A lone tryptophan on a helix near the far end of the target stands out in this site, offering a broad aromatic face to any binder that settles beside it. It belongs to the helix-turn-helix domain-containing protein, a phage CI repressor relative, from Alcaligenaceae. The binder is an 85-residue minibinder. All structures and binding outcomes described here are computed predictions, not laboratory measurements.

Target sequence: MMDADGGQKQRIQQKEDELRDRVIYLAMDLAPAGRGIYRYLEERTGIPAARWQNVMLKRQLPTLAMLIALLDYRRPYAEWLLTGDDLGQGRSPSNERWESFLKHREWVQGNKAAGKED

Starting binder sequence: SEKIKEIVKKFKELEKKAKKGYKELAKKLKDPEKVKETKKDLTDATEEAAKKLKKAVDKDDEDKAQETLDEYGFLVGVILFKAEQ

The predicted pose of the binder on its target:
């Protein structure tokens, strides 16, 4: 059972994880840097700060409410947010900006991975 | 506890990495105000995280200690990412 379904489940889980990274990127883009980012997201979106925190720290997958809220803010990013590809028509971060985002995201991943996986 | 000792060690390593990342970023930034603001943001984040970690250590609260470390790492990442933009 696990072996037969393992490849499909892992592919879906990877796409979900990648979608989460794109959600984290847009949420960071919406909010100011520093402390209070989750409270700002709550005030702006109505979604509880604790739920934003769980997603930003990769403890939960994004909710549909979060997708809706981010697209109210960044509507042209919809194709990229959902698929990872703007198909040359919508908006997406530049390669340089996305690579910078991923690099700085590794600060969290690297410290957690050193002792325990998420 | 042994897990809390490991978390404290990881916190100090992350603090060192944050200072190194700041120094490298400061060399590349042309805007002195952005450099000054980034240092302040990192210092504030580190001080708050250290207070929370000390409290968790005093209570032997492994879950809170781990949560503190995770949040600190995230904040460092956000601060440096936004400064580089």
């Amino acid at each position: 059972m696990m072996d037969a379904d393992g490849g499909q489940k892992q592919r879906i889980q990877q796409k979900e994880d990648e979608l989460r990274d794109r959600v984290i990127y847009l949420a960071m883009d919406l909010a100011p840097a520093g402390r209070g980012i989750y409270r700002y997201l709550e005030e702006r979106t109505g979604i509880p700060a604790a739920r934003w925190q769980n997603v930003m720290l990769k403890r939960q997958l994004p909710t549909l409410a979060m997708l809706i809220a981010l697209l109210d803010y960044r509507r042209p990013y919809a194709e990229w947010l959902l698929t990872g590809d703007d198909l040359g028509q919508g908006r997406s971060p530049s390669n340089e900006r996305w690579e910078s985002f991923l690099k700085h995201r590794e600060w969290v991943q690297g410290n957690k991975a050193a002792g325990k996986e998420d | 506890s042994e897990k809390i000792k490991e978390i404290v060690k990881k916190f100090k390593e992350l603090e060192k990495k944050a200072k190194k990342g700041y120094k490298e970023l400061a060399k590349k930034l042309k805007d002195p105000e952005k450099v000054k603001e980034t240092k302040k943001d990192l210092t504030d984040a580190t001080e708050e995280a250290a207070k929370k970690l000390k409290k968790a250590v005093d209570k032997d609260d492994e879950d809170k200690a781990q949560e503190t470390l995770d949040e600190y790492g995230f904040l460092v990442g956000v601060i440096l990412f936004k400064a580089e933009q």

The tryptophan is the target's W107. Around it lie an aromatic and polar patch (Y25, R97, S100, F101, H104), a small-residue loop (A31 to G34) flanked by M28 and I37, and a further stretch bearing Y38, Q53, M56, L57 and R59. The starting binder covers most of this with its helix 3, while L14 and K17 of helix 1 reach W107 and E48 of helix 2 pairs with the target's R35. Each step below is compared with the running best, which at first is the starting design.

Step 1 is L80F, in helix 3 of the binder. The model suggests that L80F leaves affinity for the target higher than before. L80 lies against the target's H104 and W107, and F80 keeps both neighbors. A plausible reason is that an aromatic ring suits these two ring-bearing residues better than a leucine does. The substitution is carried forward.

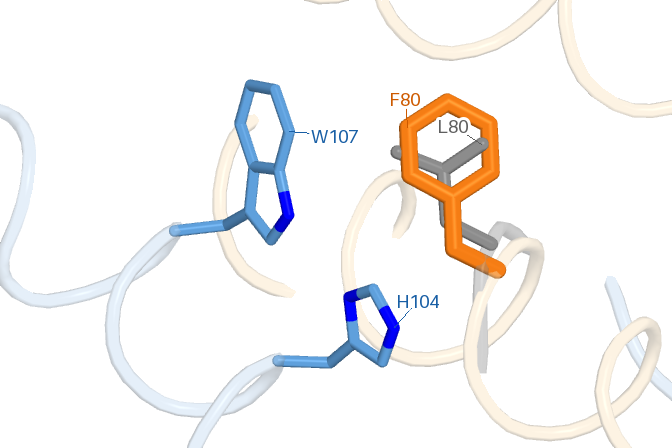
Close-up of L80F with target residues H104 and W107; the old side chain is gray, the new one orange and the target's residues blue. Each close-up shows one of several predicted models, with close polar atoms joined by dashes; the discussion ignores those that don't recur across predictions.

Step 2 is L14Q, in helix 1. The effect of L14Q on binding, judged against the running best, is predicted to be a reduction. L14 rests on the target's W107; Q14 stays there and adds a hydrogen bond to that residue's backbone. The new bond does not appear to repay the swap of a greasy side chain for a polar one beside an aromatic surface. L14 is kept.

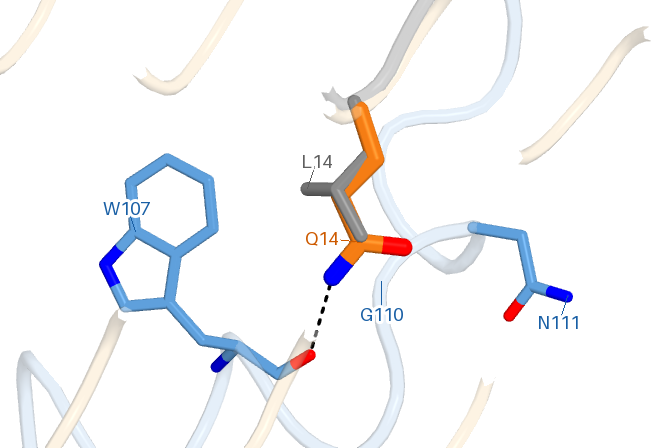
Close-up of L14Q with target residues W107, G110 and N111.

Step 3 is L69Y, near the start of helix 3. It seems that the L69Y variant binds the target less strongly than the running best, by the model's estimate. Neither L69 nor Y69 holds a steady contact with the target, so the position itself explains little. Elsewhere, the binder's E71 loses its hydrogen bond to the target's Y38, which may contribute. L69 stays.

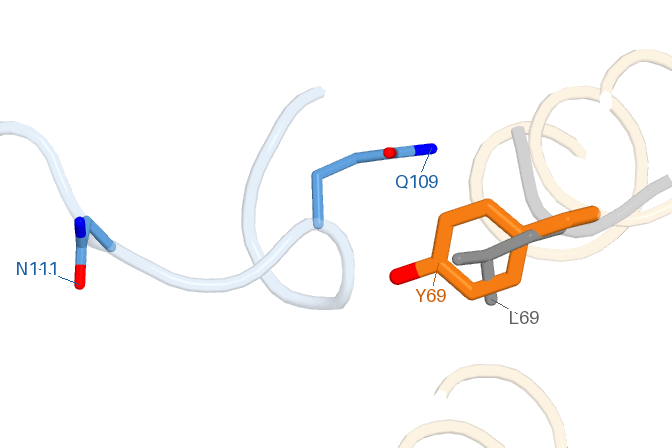
Close-up of L69Y with target residues Q109 and N111.

Step 4 is V78H+F81W, both in helix 3. The model suggests that V78H+F81W leaves affinity for the target much higher than before. V78 touches the target's M28, A33 and I37; H78 keeps these, adds A31, and hydrogen-bonds to the backbone of M28 and A31. F81 sits among Y25, M28, R97, S100, F101 and H104, and W81 holds most of that pocket, exchanging R97 for D29. The polar histidine probably gains from the exposed backbone, but the pair was changed together, so the credit cannot yet be divided. Both substitutions join the running best.

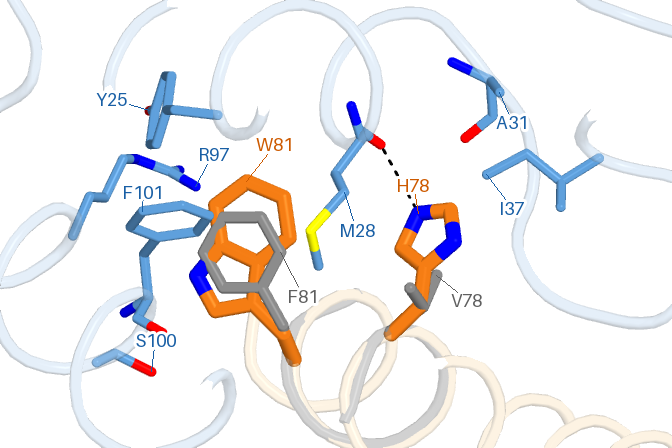
Close-up of V78H and F81W with target residues Y25, M28, A31, I37, R97, S100 and F101.

Step 5 is F74L+L75F, neighbors in helix 3. The effect of F74L+L75F on binding, judged against the running best, is predicted to be an improvement. F74 touches the target's M28, I37, Y38, M56, L57 and V108, whereas L74 keeps only M28, M56 and L57. In return, L75, which had only loose contact with G34 and I37, becomes F75, lying firmly against R35 and I37. Moving the larger side chain to position 75 may use the surface better, though the two effects are not separated. Both are carried forward.

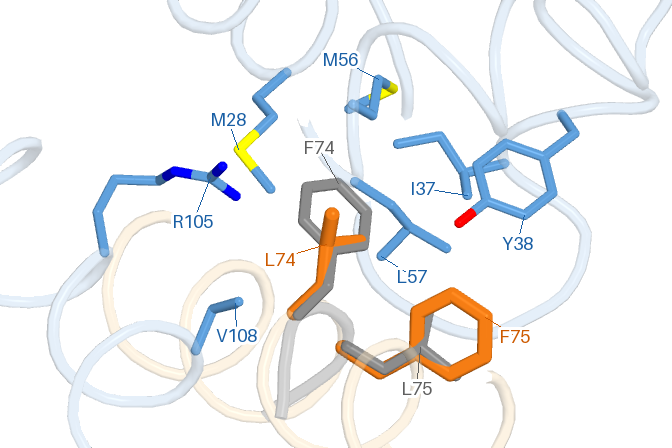
Close-up of F74L and L75F with target residues M28, I37, Y38, M56, L57, R105 and V108.

Step 6 is E71W, in helix 3. It seems that the E71W variant binds the target far less strongly than the running best, according to the prediction. E71 hydrogen-bonds to the target's Y38 and Q53. W71 loses both bonds and has only loose contact with Y38, Q53 and L57. The likely reason is that tryptophan cannot replace the acid's bonds to these polar groups. E71 is retained.

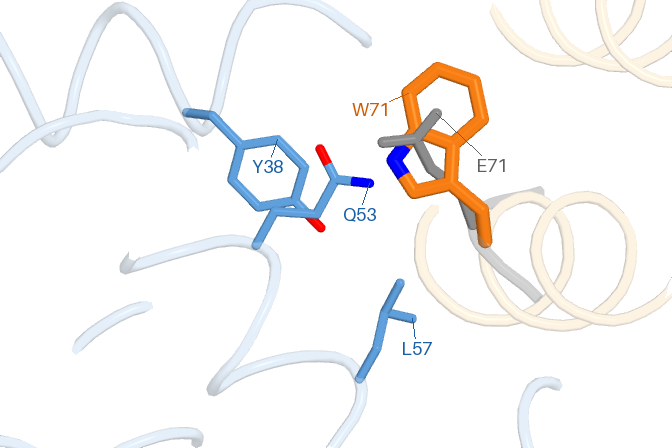
Close-up of E71W with target residues Y38, Q53 and L57.

Step 7 is E67W+W81L, both in helix 3. The model suggests that E67W+W81L leaves affinity for the target about where it was. E67 hydrogen-bonds to the target's Q53 and forms a salt bridge with R59; W67 only lies against R59. L81 gives up W81's contacts with D29, S100, F101 and H104, and gains R97. These losses would suggest a weaker design, and the contacts do not clearly explain why none is predicted. The running best is unchanged.

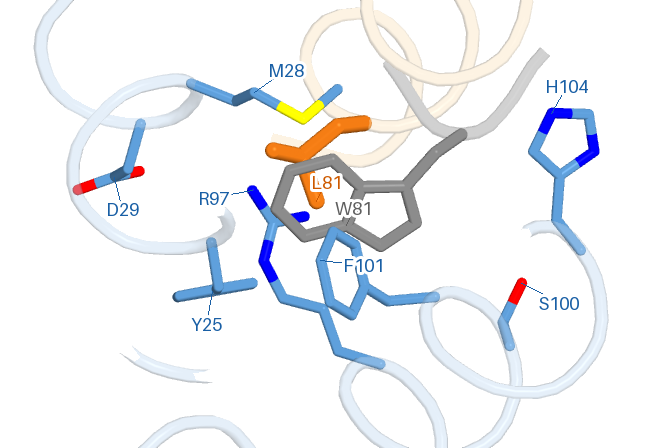
Close-up of W81L with target residues Y25, M28, D29, R97, S100, F101 and H104.

Step 8 is H78V, which returns one position of helix 3 to its starting residue. The effect of H78V on binding, judged against the running best, is predicted to be a large reduction. H78 hydrogen-bonds to the backbone of the target's M28 and A31 and also touches A33 and I37. V78 retains only M28 and A33. Valine's side chain cannot form hydrogen bonds, which probably accounts for much of the loss. This step tests the histidine alone, and H78 stays.

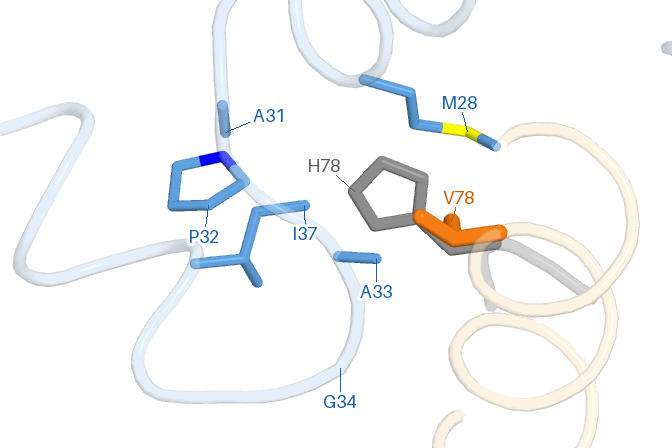
Close-up of H78V with target residues M28, A31, P32, A33, G34 and I37.

Step 9 is I79N, the next residue along helix 3. It seems that the I79N variant binds the target less strongly than the running best, in the model's view. I79 rests on the target's G34. N79 shifts to A33 and hydrogen-bonds to the backbone of G34. As with L14Q, a new bond comes with a poorer prediction, perhaps because a polar side chain is a costly guest on this small, largely apolar surface. I79 is kept.

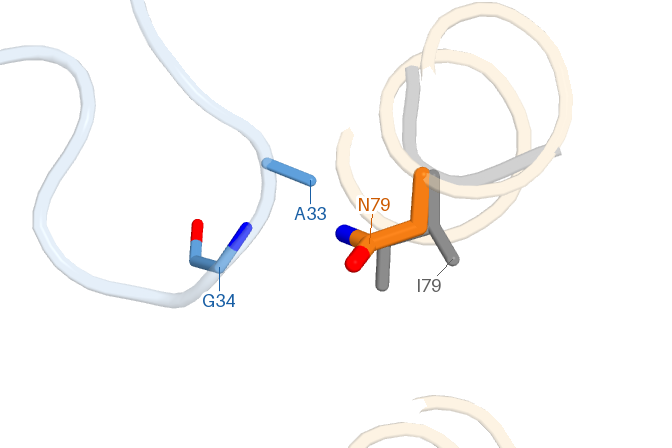
Close-up of I79N with target residues A33 and G34.

Step 10 is K17R+A45G, in helices 1 and 2. The model suggests that K17R+A45G leaves affinity for the target roughly where it was. R17 lies against the target's W107 just as K17 does, and residue 45 has only slight contact with R35 before and after. Arginine keeps lysine's positive charge, in keeping with so little change. Neither substitution is adopted.

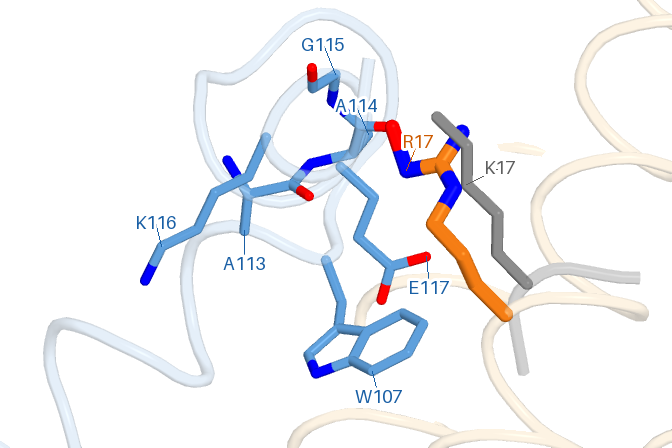
Close-up of K17R with target residues W107, A113, A114, G115, K116 and E117.

Step 11 is E84V+Q85N, at the end of helix 3 and in the loop after it. The effect of E84V+Q85N on binding, judged against the running best, is predicted to be a reduction. E84 hydrogen-bonds to the target's S100 and H104, while V84 only grazes them. Q85 bonds to R97, whereas N85 bonds to S100 instead. The loss of the acid's polar contacts is a reasonable suspect, but the pair is not resolved. The original residues remain.

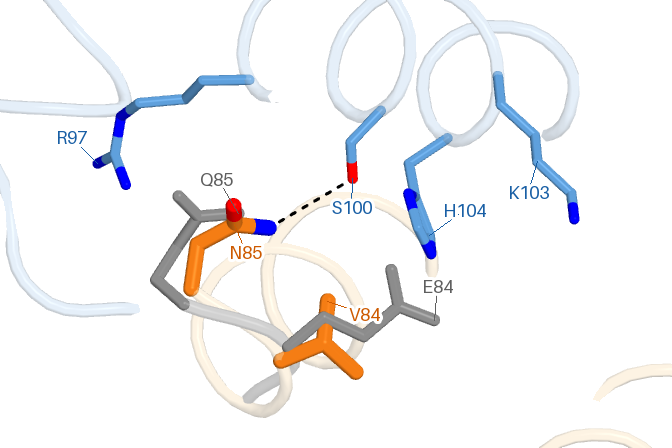
Close-up of E84V and Q85N with target residues R97, S100, K103 and H104.

Step 12 is A18E, in helix 1. It seems that the A18E variant binds the target about as strongly as the running best, as modelled. A18 rests on the target's W107, and E18 has only faint contact with it. The alanine's small contact probably contributes little. A18 stays.

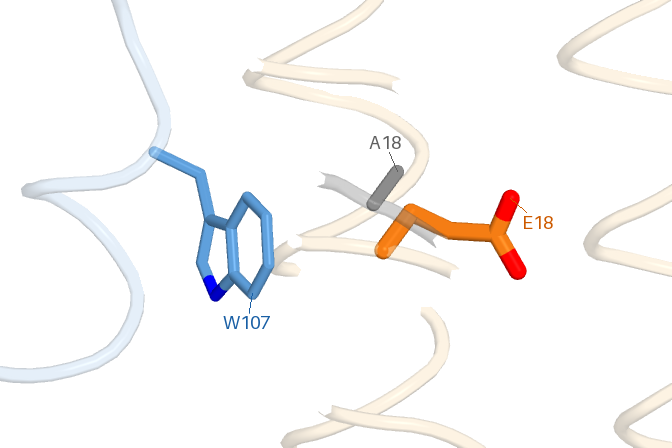
Close-up of A18E with target residue W107.

Step 13 is E71D, in helix 3. The model suggests that E71D leaves affinity for the target higher than before. D71 keeps the hydrogen bonds to the target's Y38 and Q53 and still lies against Y38. Retaining the acid explains why nothing is lost, but the contacts at this position do not show why the shorter side chain is favored. D71 enters the running best.

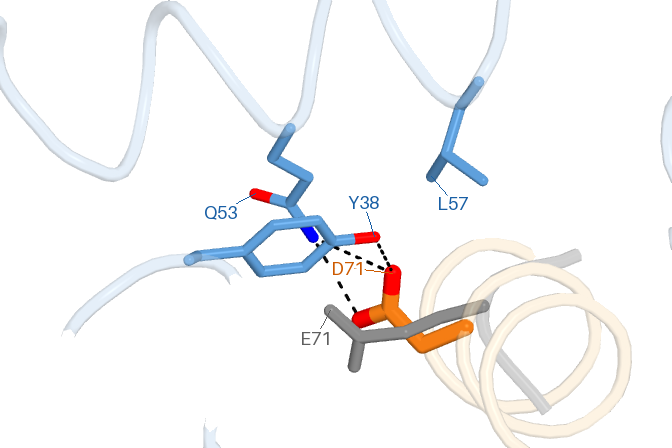
Close-up of E71D with target residues Y38, Q53 and L57.

Step 14 is E48A, in helix 2. The effect of E48A on binding, judged against the running best, is predicted to be neutral. E48 forms a salt bridge with the target's R35; A48 still touches R35 but cannot pair with its charge. That salt bridge therefore seems to add little here. E48 is kept.

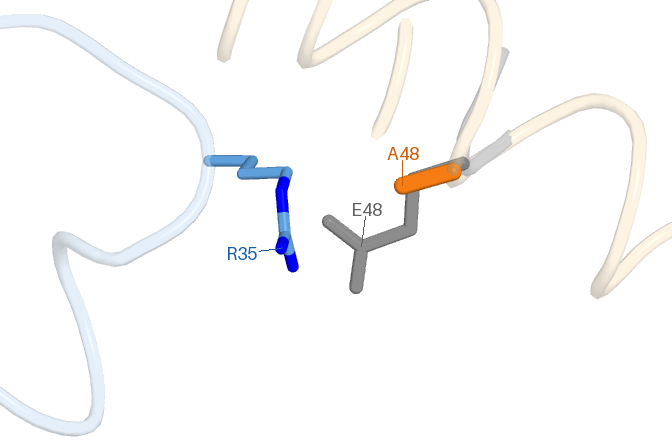
Close-up of E48A with target residue R35.

Step 15 is F75Y+G77D, in helix 3. It seems that the F75Y+G77D variant binds the target less strongly than the running best, by prediction. Y75 keeps F75's contacts with the target's G34, R35 and I37 but loses Y38. G77 has only slight contact with H104 and W107, while D77 lies against R105 and V108. Elsewhere, L14 and A18 of the binder lose W107, so the bulkier D77 may disturb the fit there. Neither substitution is taken up.

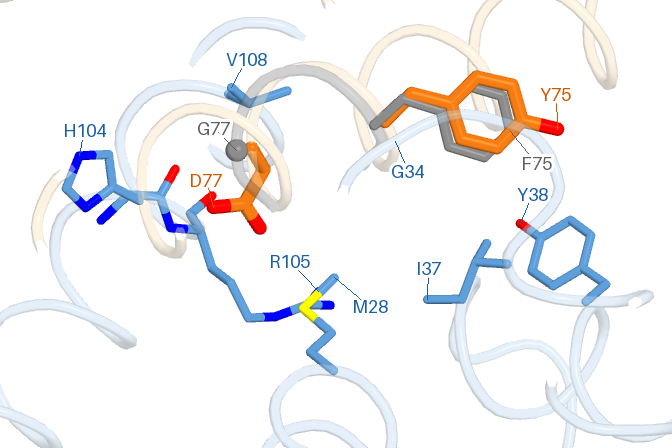
Close-up of F75Y and G77D with target residues M28, G34, I37, Y38, H104, R105 and V108.

Step 16 is D70N+L74M, in helix 3. The model suggests that D70N+L74M leaves affinity for the target much as it was. N70 still touches the target's L57 but loses D70's salt bridge with R59, as expected when the charge is removed. M74 keeps M56, gives up L57, and reaches M28, Y38 and V108. Gains and losses may offset each other. The running best stands.

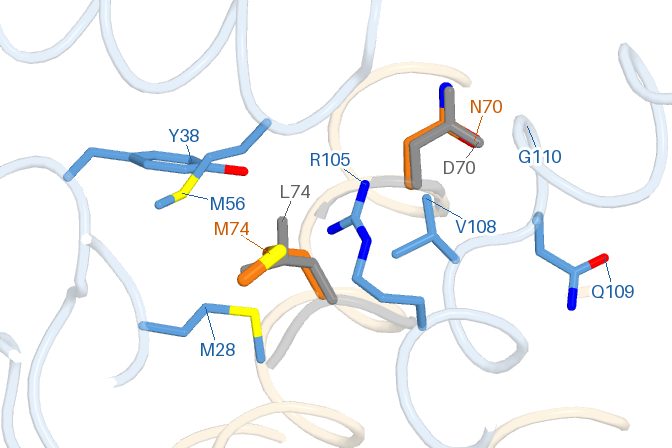
Close-up of D70N and L74M with target residues M28, Y38, M56, R105, V108, Q109 and G110.

Step 17 is F75Y+K82M, in helix 3. The effect of F75Y+K82M on binding, judged against the running best, is predicted to be neutral. Y75 again loses only the target's Y38. K82 hydrogen-bonds to the backbone of M28, D29 and A31, while M82 keeps just the contact with A33. Methionine cannot make those bonds, yet no net cost appears. The running best is unchanged.

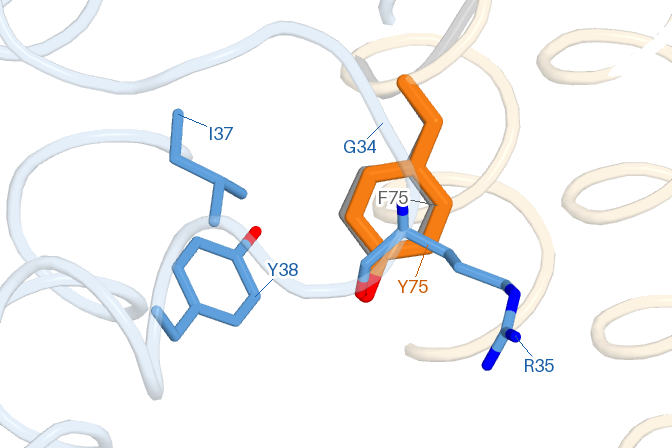
Close-up of F75Y with target residues G34, R35, I37 and Y38.

Step 18 is L69Y, tried again in the improved background. It seems that the L69Y variant binds the target about as strongly as the running best, on the model's estimate. L69 now lies against the target's Q109, and Y69 does the same, which fits the lack of change. L69 stays.

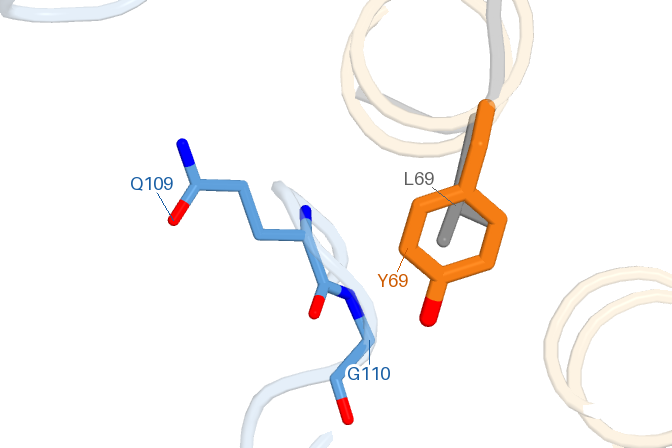
Close-up of L69Y with target residues Q109 and G110.

The overall best is the design reached at step 13, carrying L80F, V78H, F81W, F74L, L75F and E71D. It is predicted to bind far more strongly than the starting design.

Final binder sequence: SEKIKEIVKKFKELEKKAKKGYKELAKKLKDPEKVKETKKDLTDATEEAAKKLKKAVDKDDEDKAQETLDDYGLFVGHIFWKAEQ

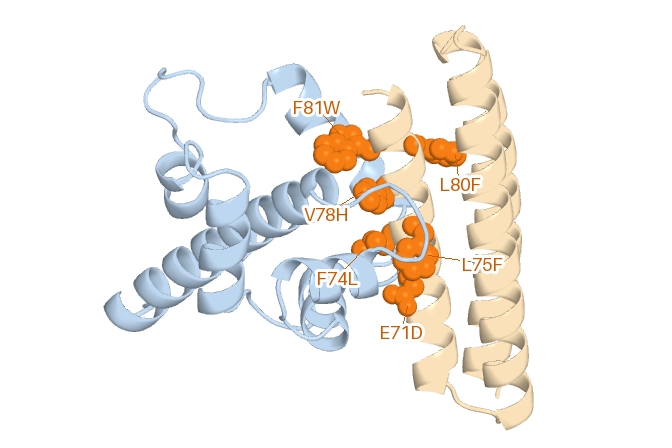
The whole final complex, with the target in pale blue, the binder in pale orange and the side chains that differ from the start as orange spheres.

The predictions favor a binder whose helix 3 carries most of the interface. Position 78 gives the clearest lesson: a histidine that hydrogen-bonds to the backbone of the target's M28 and A31 is strongly preferred to valine. Position 71 needs an acid to hold Y38 and Q53, with aspartate favored over glutamate and tryptophan best avoided. Around W107, phenylalanine at 80 and leucine at 14 are preferred, and 79 should stay greasy against A33 and G34. An extra hydrogen bond did not rescue the polar replacements at 14 or 79.

Other lessons are less certain. Leucine at 74 with phenylalanine at 75 is favored as a pair, while tyrosine at 75 appears in one neutral and one weaker combination, which puts more suspicion on aspartate at 77. Tryptophan at 81 arrived in a successful pair, but its own value is unproven. E84 and Q85 are best left together. Positions 17, 18, 48 and 69 look tolerant of the changes tried in the later designs, and the salt bridge to R35 appears dispensable.